# Mutating a minibinder against ribosomal protein L7ae

The target was 50S ribosomal protein L7ae from Candidatus Cloacimonadota, and the sequence used may represent one domain of it.

Target sequence: MVKESKEKVANMLRIARKAKAVAMGRIAVERSIKKGETLLIFAGKKENNFMRKRAQDCISKGIKISHLFDDSELSNIFGRQKLTLVAVIDKNFTRGINEILES

Starting minibinder, 91 residues: HRLTPRQQERQRPLQARLEDLAERVGRRLVRAGRRDPEGSERLQRRGFRLIMEALDALNRLTRVITPEEMRRFDREAAELIRALRRIAAAS

Folding the sequences together gives this model.
């Protein structure tokens, strides 16, 4: 991943947060997975066990999991201390992020 | 040949306006998609393409900028602001 693409994804996530197109934290992410709203998850290393327990559910629902950002990077992007798990719940933001990642 | 701090300050209105507008349009498009997923599909695709172009333009400001590059940014930002306003009005 080139540095420019990673920064573009970070900026897209900042817009997605303000657009209310993300679920932040374990409770919100789990709820949106159950509702079928989750399309893409960004998880830091602290969330490895949480995501392992839900891996089969994510696979069956077509949810992609990204470790592009580490724990501190996620917290910084969203301006929330110790925030290490975020789900994108809007198809257009997901498409835009995937376009950046695949370029 | 880099912009001075004073030159960068003069450009802030368009940069800030483009940033704010991209965020506002993103929120409107999310709402439109929730209200009318199929009916707003074309609007969402156009709007998100413009948001991506805005982010690309803004990202170029984190690098060395000549006066010519700044004038190009100003023209591009003005065009993007007009286009994004049309998306906002339609959403």
């Amino acid at each position: 991943m080139v540095k420019e693409s990673k920064e573009k994804v970070a900026n897209m996530l900042r817009i997605a947060r303000k657009a209310k197109a993300v679920a932040m934290g374990r409770i919100a992410v789990e709820r949106s997975i159950k509702k079928g709203e989750t399309l893409l998850i960004f998880a830091g290393k602290k969330e490895n066990n949480f995501m392992r327990k839900r891996a089969q559910d994510c696979i069956s629902k077509g949810i992609k999991i990204s470790h592009l950002f580490d724990d501190s990077e996620l917290s910084n992007i969203f301006g929330r201390q110790k925030l290490t798990l975020v789900a994108v719940i809007d198809k257009n933001f997901t498409r835009g992020i995937n376009e950046i990642l695949e370029s | 040949h880099r912009l001075t701090p004073r030159q960068q300050e003069r450009q802030r209105p368009l940069q800030a306006r483009l940033e704010d507008l991209a965020e506002r349009v993103g929120r409107r498009l999310v709402r439109a998609g929730r209200r009318d997923p199929e009916g707003s599909e074309r609007l969402q695709r156009r709007g998100f393409r413009l948001i991506m172009e805005a982010l690309d333009a803004l990202n170029r400001l984190t690098r060395v900028i000549t006066p010519e590059e700044m004038r190009r940014f100003d023209r591009e930002a003005a065009e993007l602001i007009r286009a994004l306003r049309r998306i906002a009005a339609a959403s």

The site was mostly helical. One target stretch, from E4 to A19, presented nonpolar M12 and I15 among polar residues such as K8, N11 and K18. Another ran from N92 to I100 and included F93 and G96. Loop residues K20, A21 and D90 completed the surface, which the binder faced with helices 1 and 2.

All structures and outcomes here were predicted by computation, and none was tested experimentally. Each variant was built on and compared with the baseline, meaning the best design up to that point.

## L to K at position 55

Binder L55, in helix 2, rested against target M12 and I15. The short version for this mutation: predicted binding was far worse. The variant could not be placed reliably on the target, so its contacts were unknown. A charged side chain was probably costly beside these nonpolar residues. The baseline kept leucine.

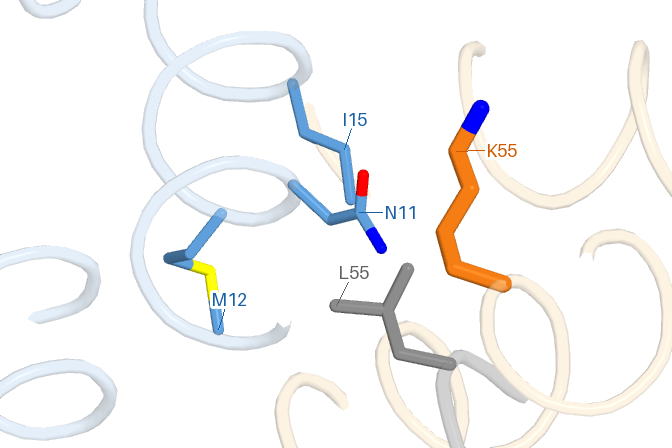
L to K at position 55, with the old side chain in gray, the new one in orange, and target N11, M12 and I15 in blue. Here and below, any dashes link polar atoms that lie close in one sampled model; the text counts only contacts that most of the models share.

## F to M at position 48

Binder F48, in helix 2, lay against target N92 and F93. The methionine variant showed better predicted binding and became the baseline. M48 kept those partners and also reached M12 and G96. Elsewhere, binder V30 met target D90, binder I51 met M12, and binder E41 formed a salt bridge with R95. A flexible nonpolar chain may have fitted between the target helices more easily than the phenyl ring.

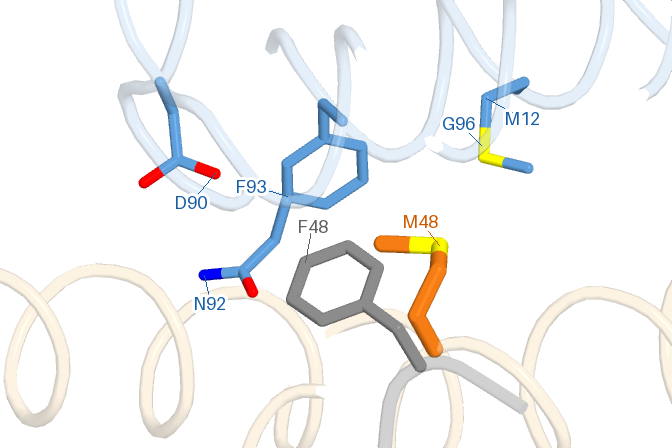
F to M at position 48, with target M12, N92, F93 and G96.

## D to E at position 56

Binder D56, in helix 2, formed a salt bridge with target K8. Annotation for this mutation: predicted to be about affinity-neutral. E56 preserved the bridge, while binder M52 and L55 lost touch with K8. The longer acid apparently did much the same job, and it was not adopted.

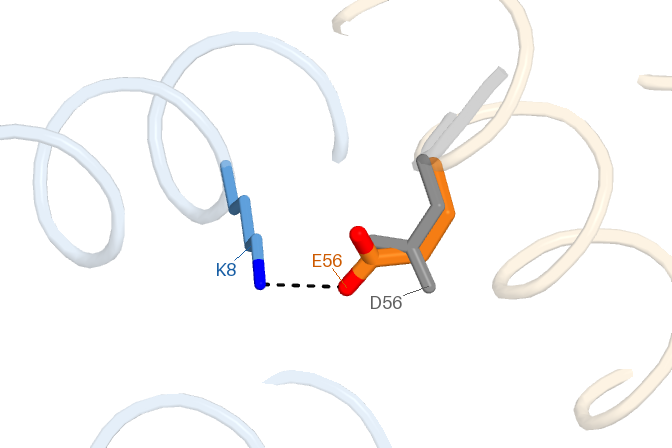
D to E at position 56, with target K8.

## D to T at position 56

This mutation removed the charge that paired binder D56 with target K8. In the threonine variant, modelled recognition of the target was intact. T56 hydrogen-bonded to K8, and binder M52 lost its contact with that lysine. The salt bridge therefore seemed dispensable, though the baseline kept aspartate.

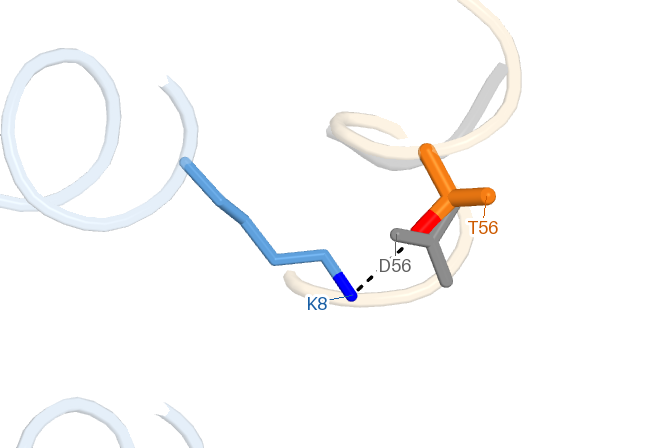
D to T at position 56, beside target K8.

## G to I at position 26, Q to F at position 44, D to S at position 56

Binder G26, in helix 1, only grazed target A19 and F93. In helix 2, Q44 hydrogen-bonded to target N92 and D56 paired with K8. The short version for this set: likely far worse binding.

The binder shifted on the target. I26 met target I15 and A19, F44 lay against N92 and F93, and S56 had no lasting partner. Binder R45 gained a salt bridge to E99, but binder R27 left A19 and V30 left D90 and F93. Bulk in place of glycine may have displaced helix 1, although no mutation was isolated as the cause. The set was dropped.

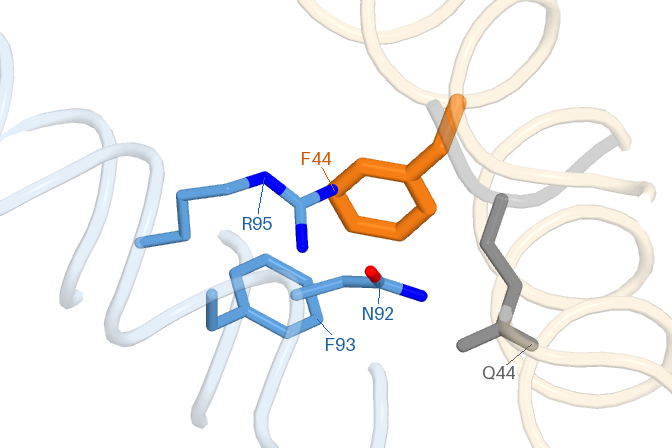
Q to F at position 44, with target N92, F93 and R95.

## E to Y at position 23

Binder E23, in helix 1, lay along target K18 and formed a salt bridge with it. The tyrosine variant showed essentially unchanged predicted binding. Y23 touched K18 and A19, and binder A22 and L29 reached I15 and N92, respectively. Binder R27 came near the similarly charged target K20. Added packing may have offset the poorer electrostatics, and the baseline stood.

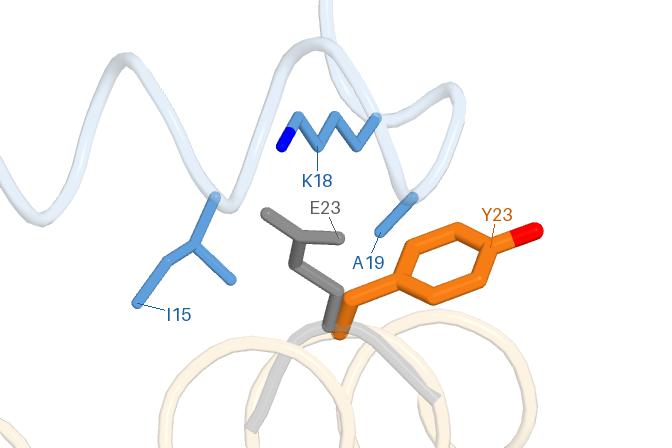
E to Y at position 23, with target I15, K18 and A19.

## V to F at position 30

Binder V30, in helix 1, nestled against target A19, D90 and F93. Annotation for this mutation: strongly affinity-reducing in the prediction. F30 contacted K20, A21, I89 and D90 instead. Binder R34 gained a salt bridge to target E37, but the bridge from binder E41 to R95 disappeared, as did the contact of binder M48 with G96. The ring was probably too large for the space valine occupied, and it was discarded.

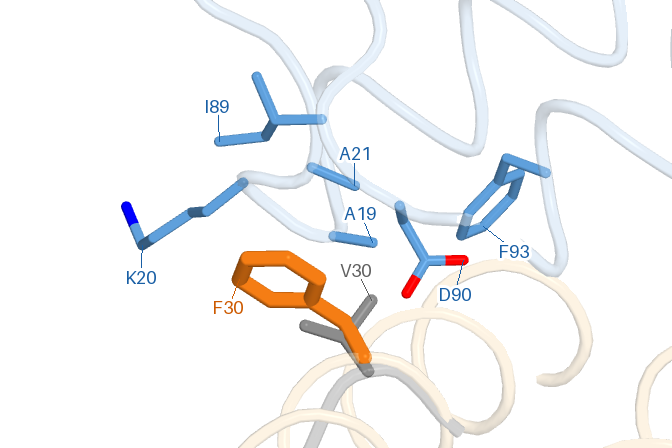
V to F at position 30, with target A19, K20, A21, I89, D90 and F93.

## V to K at position 30, R to N at position 49, M to Y at position 52

Binder V30 touched target A19, D90 and F93. In helix 2, R49 had no consistent partner, and M52 touched target K8 and I100. In this variant, predicted recognition of the target was far poorer.

K30 hydrogen-bonded to the backbone of target K20 and stayed against D90, but left A19 and F93. N49 remained unengaged, and Y52 held only I100. Lost nonpolar packing at position 30 was a plausible cause, though the effects could not be separated. None of the mutations was kept.

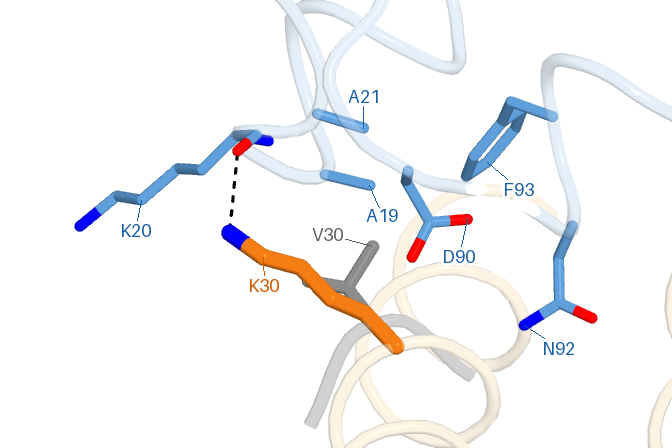
V to K at position 30, with target A19, K20, D90 and F93.

## Q to H at position 44, M to H at position 48, I to M at position 51

Along binder helix 2, Q44 hydrogen-bonded to target N92, M48 spanned M12, N92, F93 and G96, and I51 touched M12. The short version for this combination: much weaker binding was expected.

H44 kept the bond to N92. H48 retained G96 and hydrogen-bonded to E99 but gave up its other partners, while M51 met F93 in place of M12. The salt bridge from binder E41 to R95 also vanished. Together the mutations may have loosened the nonpolar center around target M12. The baseline did not change.

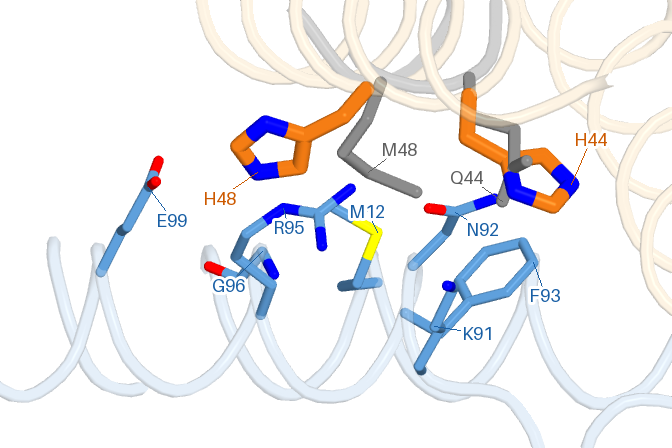
M to H at position 48 and Q to H at position 44, with target M12, N92, F93, G96 and E99.

## L to A at position 55

In the baseline, binder L55 contacted target K8, N11, M12 and I15. The alanine variant showed better computed binding and was carried forward along with M48.

A55 still touched M12 and made a backbone hydrogen bond with N11. Binder A22 and I51 now reached I15, and binder R27 bonded to the K18 backbone, although some contacts went, including that of binder M48 with M12. A small side chain probably let the helices settle differently, without the charge that lysine had brought to the same spot.

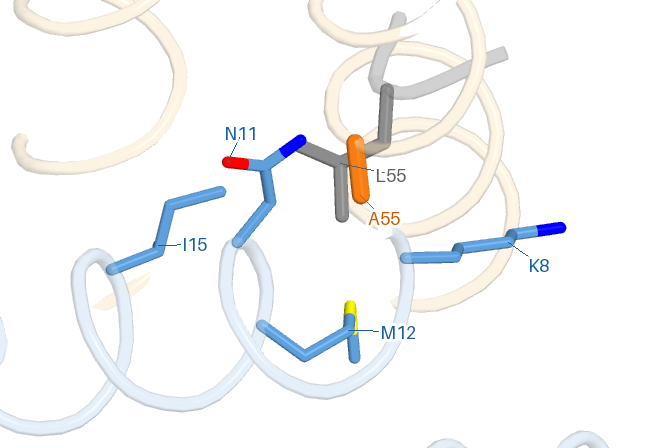
L to A at position 55, with target K8, N11, M12 and I15.

## R to K at position 63

Binder R63, in a loop, leaned on target E4. Annotation for this mutation: roughly affinity-neutral as modelled. K63 formed salt bridges with E4 and E7. Such pairs at the edge of an interface compete with water, which may explain the lack of benefit. Arginine stayed.

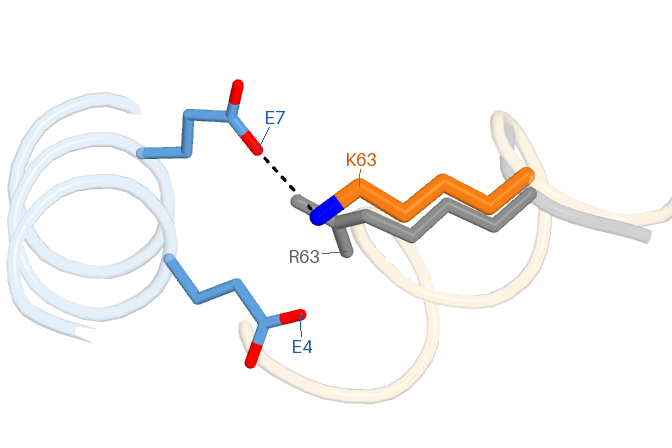
R to K at position 63, with target E4 and E7.

## Q to M at position 44

Binder Q44 both touched target N92 and hydrogen-bonded to it. In the methionine variant, predicted recognition was about the same. M44 stayed against N92 without the hydrogen bond, suggesting that the bond contributed little overall. The mutation was not retained.

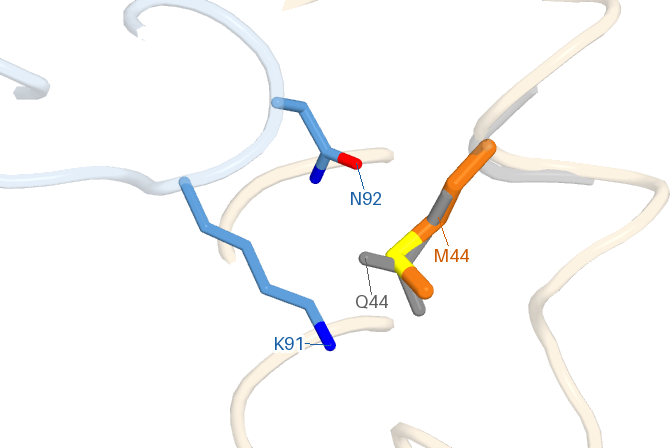
Q to M at position 44, with target K91 and N92.

## M to L at position 52

Binder M52 now sat against target M12, G96, E99 and I100. The short version for leucine: likely no change in binding. L52 kept M12, G96 and I100 and exchanged E99 for K8. Either similarly sized nonpolar chain seemed able to cover this patch, and methionine remained.

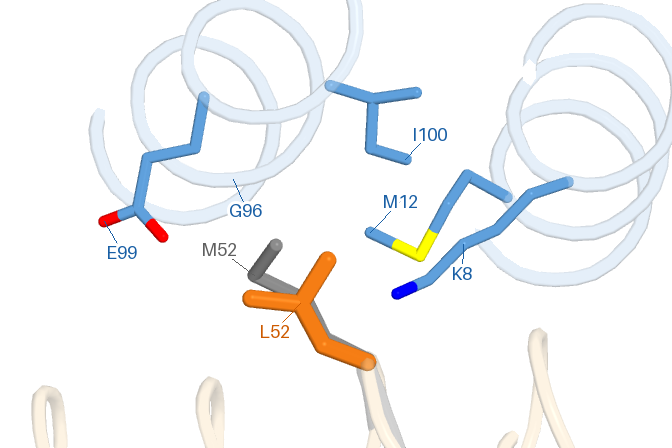
M to L at position 52, with target K8, M12, G96, E99 and I100.

## M to H at position 48

Binder M48 contacted target N92, F93 and G96. The histidine variant showed about the same predicted binding and was not adopted. H48 held N92 and F93, while binder V30 switched from D90 to F93. Histidine was thus tolerated here. The large loss in the earlier combination may have depended on the accompanying mutations, or on that baseline still carrying L55.

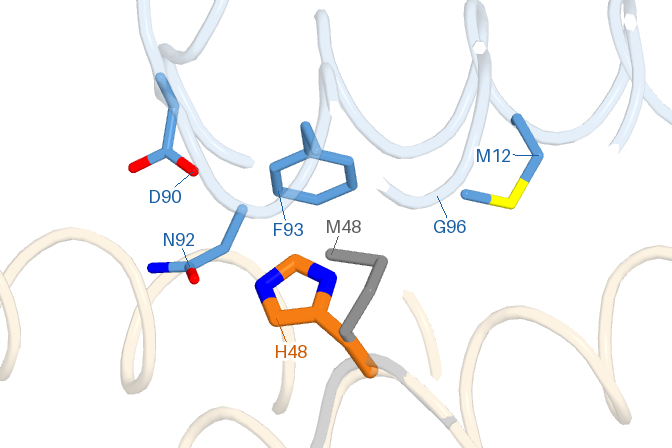
M to H at position 48, with target D90, N92, F93 and G96.

## D to Q at position 56

Binder D56 touched target K8, by now without a salt bridge. Annotation for this mutation: expected to be affinity-neutral. Q56 stayed against K8 and added a hydrogen bond to E4. As with glutamate and threonine, the position appeared indifferent to which polar group it carried. The baseline kept D56.

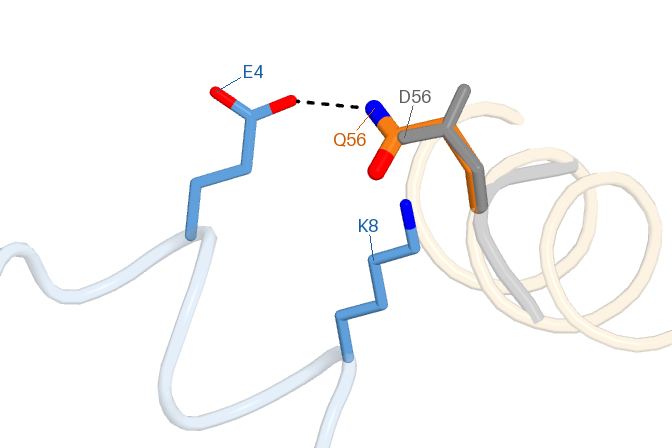
D to Q at position 56, with target E4 and K8.

## A to V at position 22

Binder A22, in helix 1, touched target I15. In the valine variant, computed recognition of the target was intact but no better. V22 kept I15, binder V30 gained A19 and A21, and binder L29 made a backbone hydrogen bond with N92. Binder A55, however, lost N11 and M12. Gains on helix 1 seemed to cancel losses on helix 2, and alanine stayed.

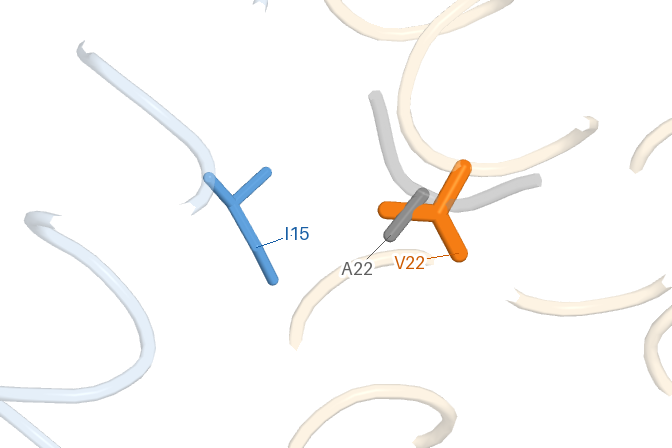
A to V at position 22, with target I15.

## E to R at position 23, V to L at position 30, L to R at position 58

Binder E23 lay against target K18 and V30 against D90, while L58, in helix 2, just brushed N11. The short version for this set: predicted binding fell steeply.

R23 still touched K18, L30 contacted A21 and D90, and R58 found no stable partner. These modest changes did not explain the loss. Extra positive charge facing a lysine-rich helix, or extra bulk at position 30, may have contributed. The set was rejected.

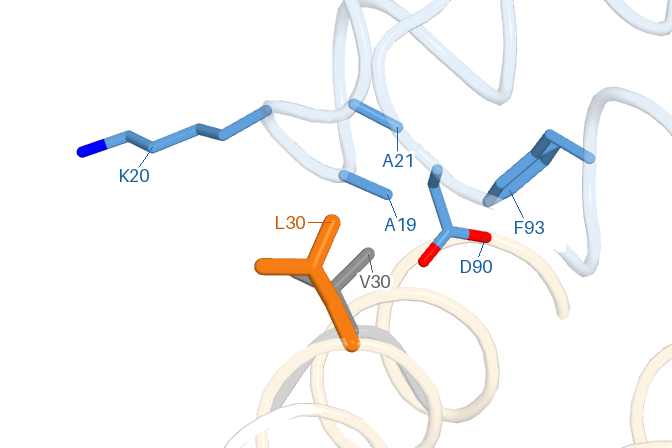
V to L at position 30, with target A19, K20, A21, D90 and F93.

## E to M at position 19, Q to R at position 44, R to W at position 45

Binder E19 in helix 1 and R45 in helix 2 had no persistent target contacts, while Q44 hydrogen-bonded to target N92. The combined variant showed better predicted binding and became the baseline.

M19 reached target I15 and K18, R44 preserved the bond to N92, and W45 lay across R95, G96 and E99. Binder L29 and L58 gained backbone hydrogen bonds with N92 and N11, respectively, while binder N59 lost its bonds to E4 and N11. New packing from previously idle positions was the likely benefit, though no single mutation could be credited.

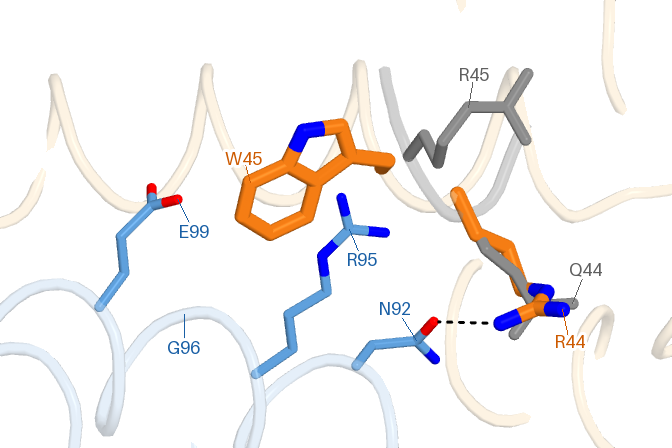
R to W at position 45 and Q to R at position 44, with target N92, R95, G96 and E99.

## The resulting design

That variant was the best overall, carrying M19, R44, W45, M48 and A55. Its predicted binding was far better than that of the starting design, and its interface was modelled with confidence.

Final sequence: HRLTPRQQERQRPLQARLMDLAERVGRRLVRAGRRDPEGSERLRWRGMRLIMEAADALNRLTRVITPEEMRRFDREAAELIRALRRIAAAS

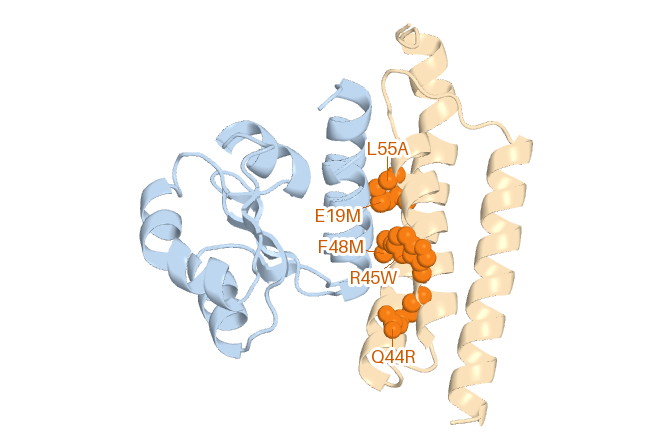
The whole final complex, with the target in pale blue, the binder in pale orange, and side chains that differ from the start as orange spheres.

## What this target wants from a binder

The predictions favored a nonpolar center, with binder positions 48, 51 and 52 covering target M12, I15, F93, G96 and I100. Methionine was preferred to phenylalanine at 48, where histidine alone was also tolerated. Isoleucine served at 51, and methionine or leucine at 52. Position 55 did best with a small, uncharged alanine. Around this center, M19 and W45 extended the packing and were favored as a set with R44, which held target N92.

Single changes to polar contacts at binder positions 23, 44, 56 and 63 made little predicted difference. The predictions argued against lysine at 55 and phenylalanine at 30, where compact valine remained the safest choice. Less certainly, because they appeared only in combinations, bulk at 26, lysine or leucine at 30, and arginines at 23 and 58 were also disfavored.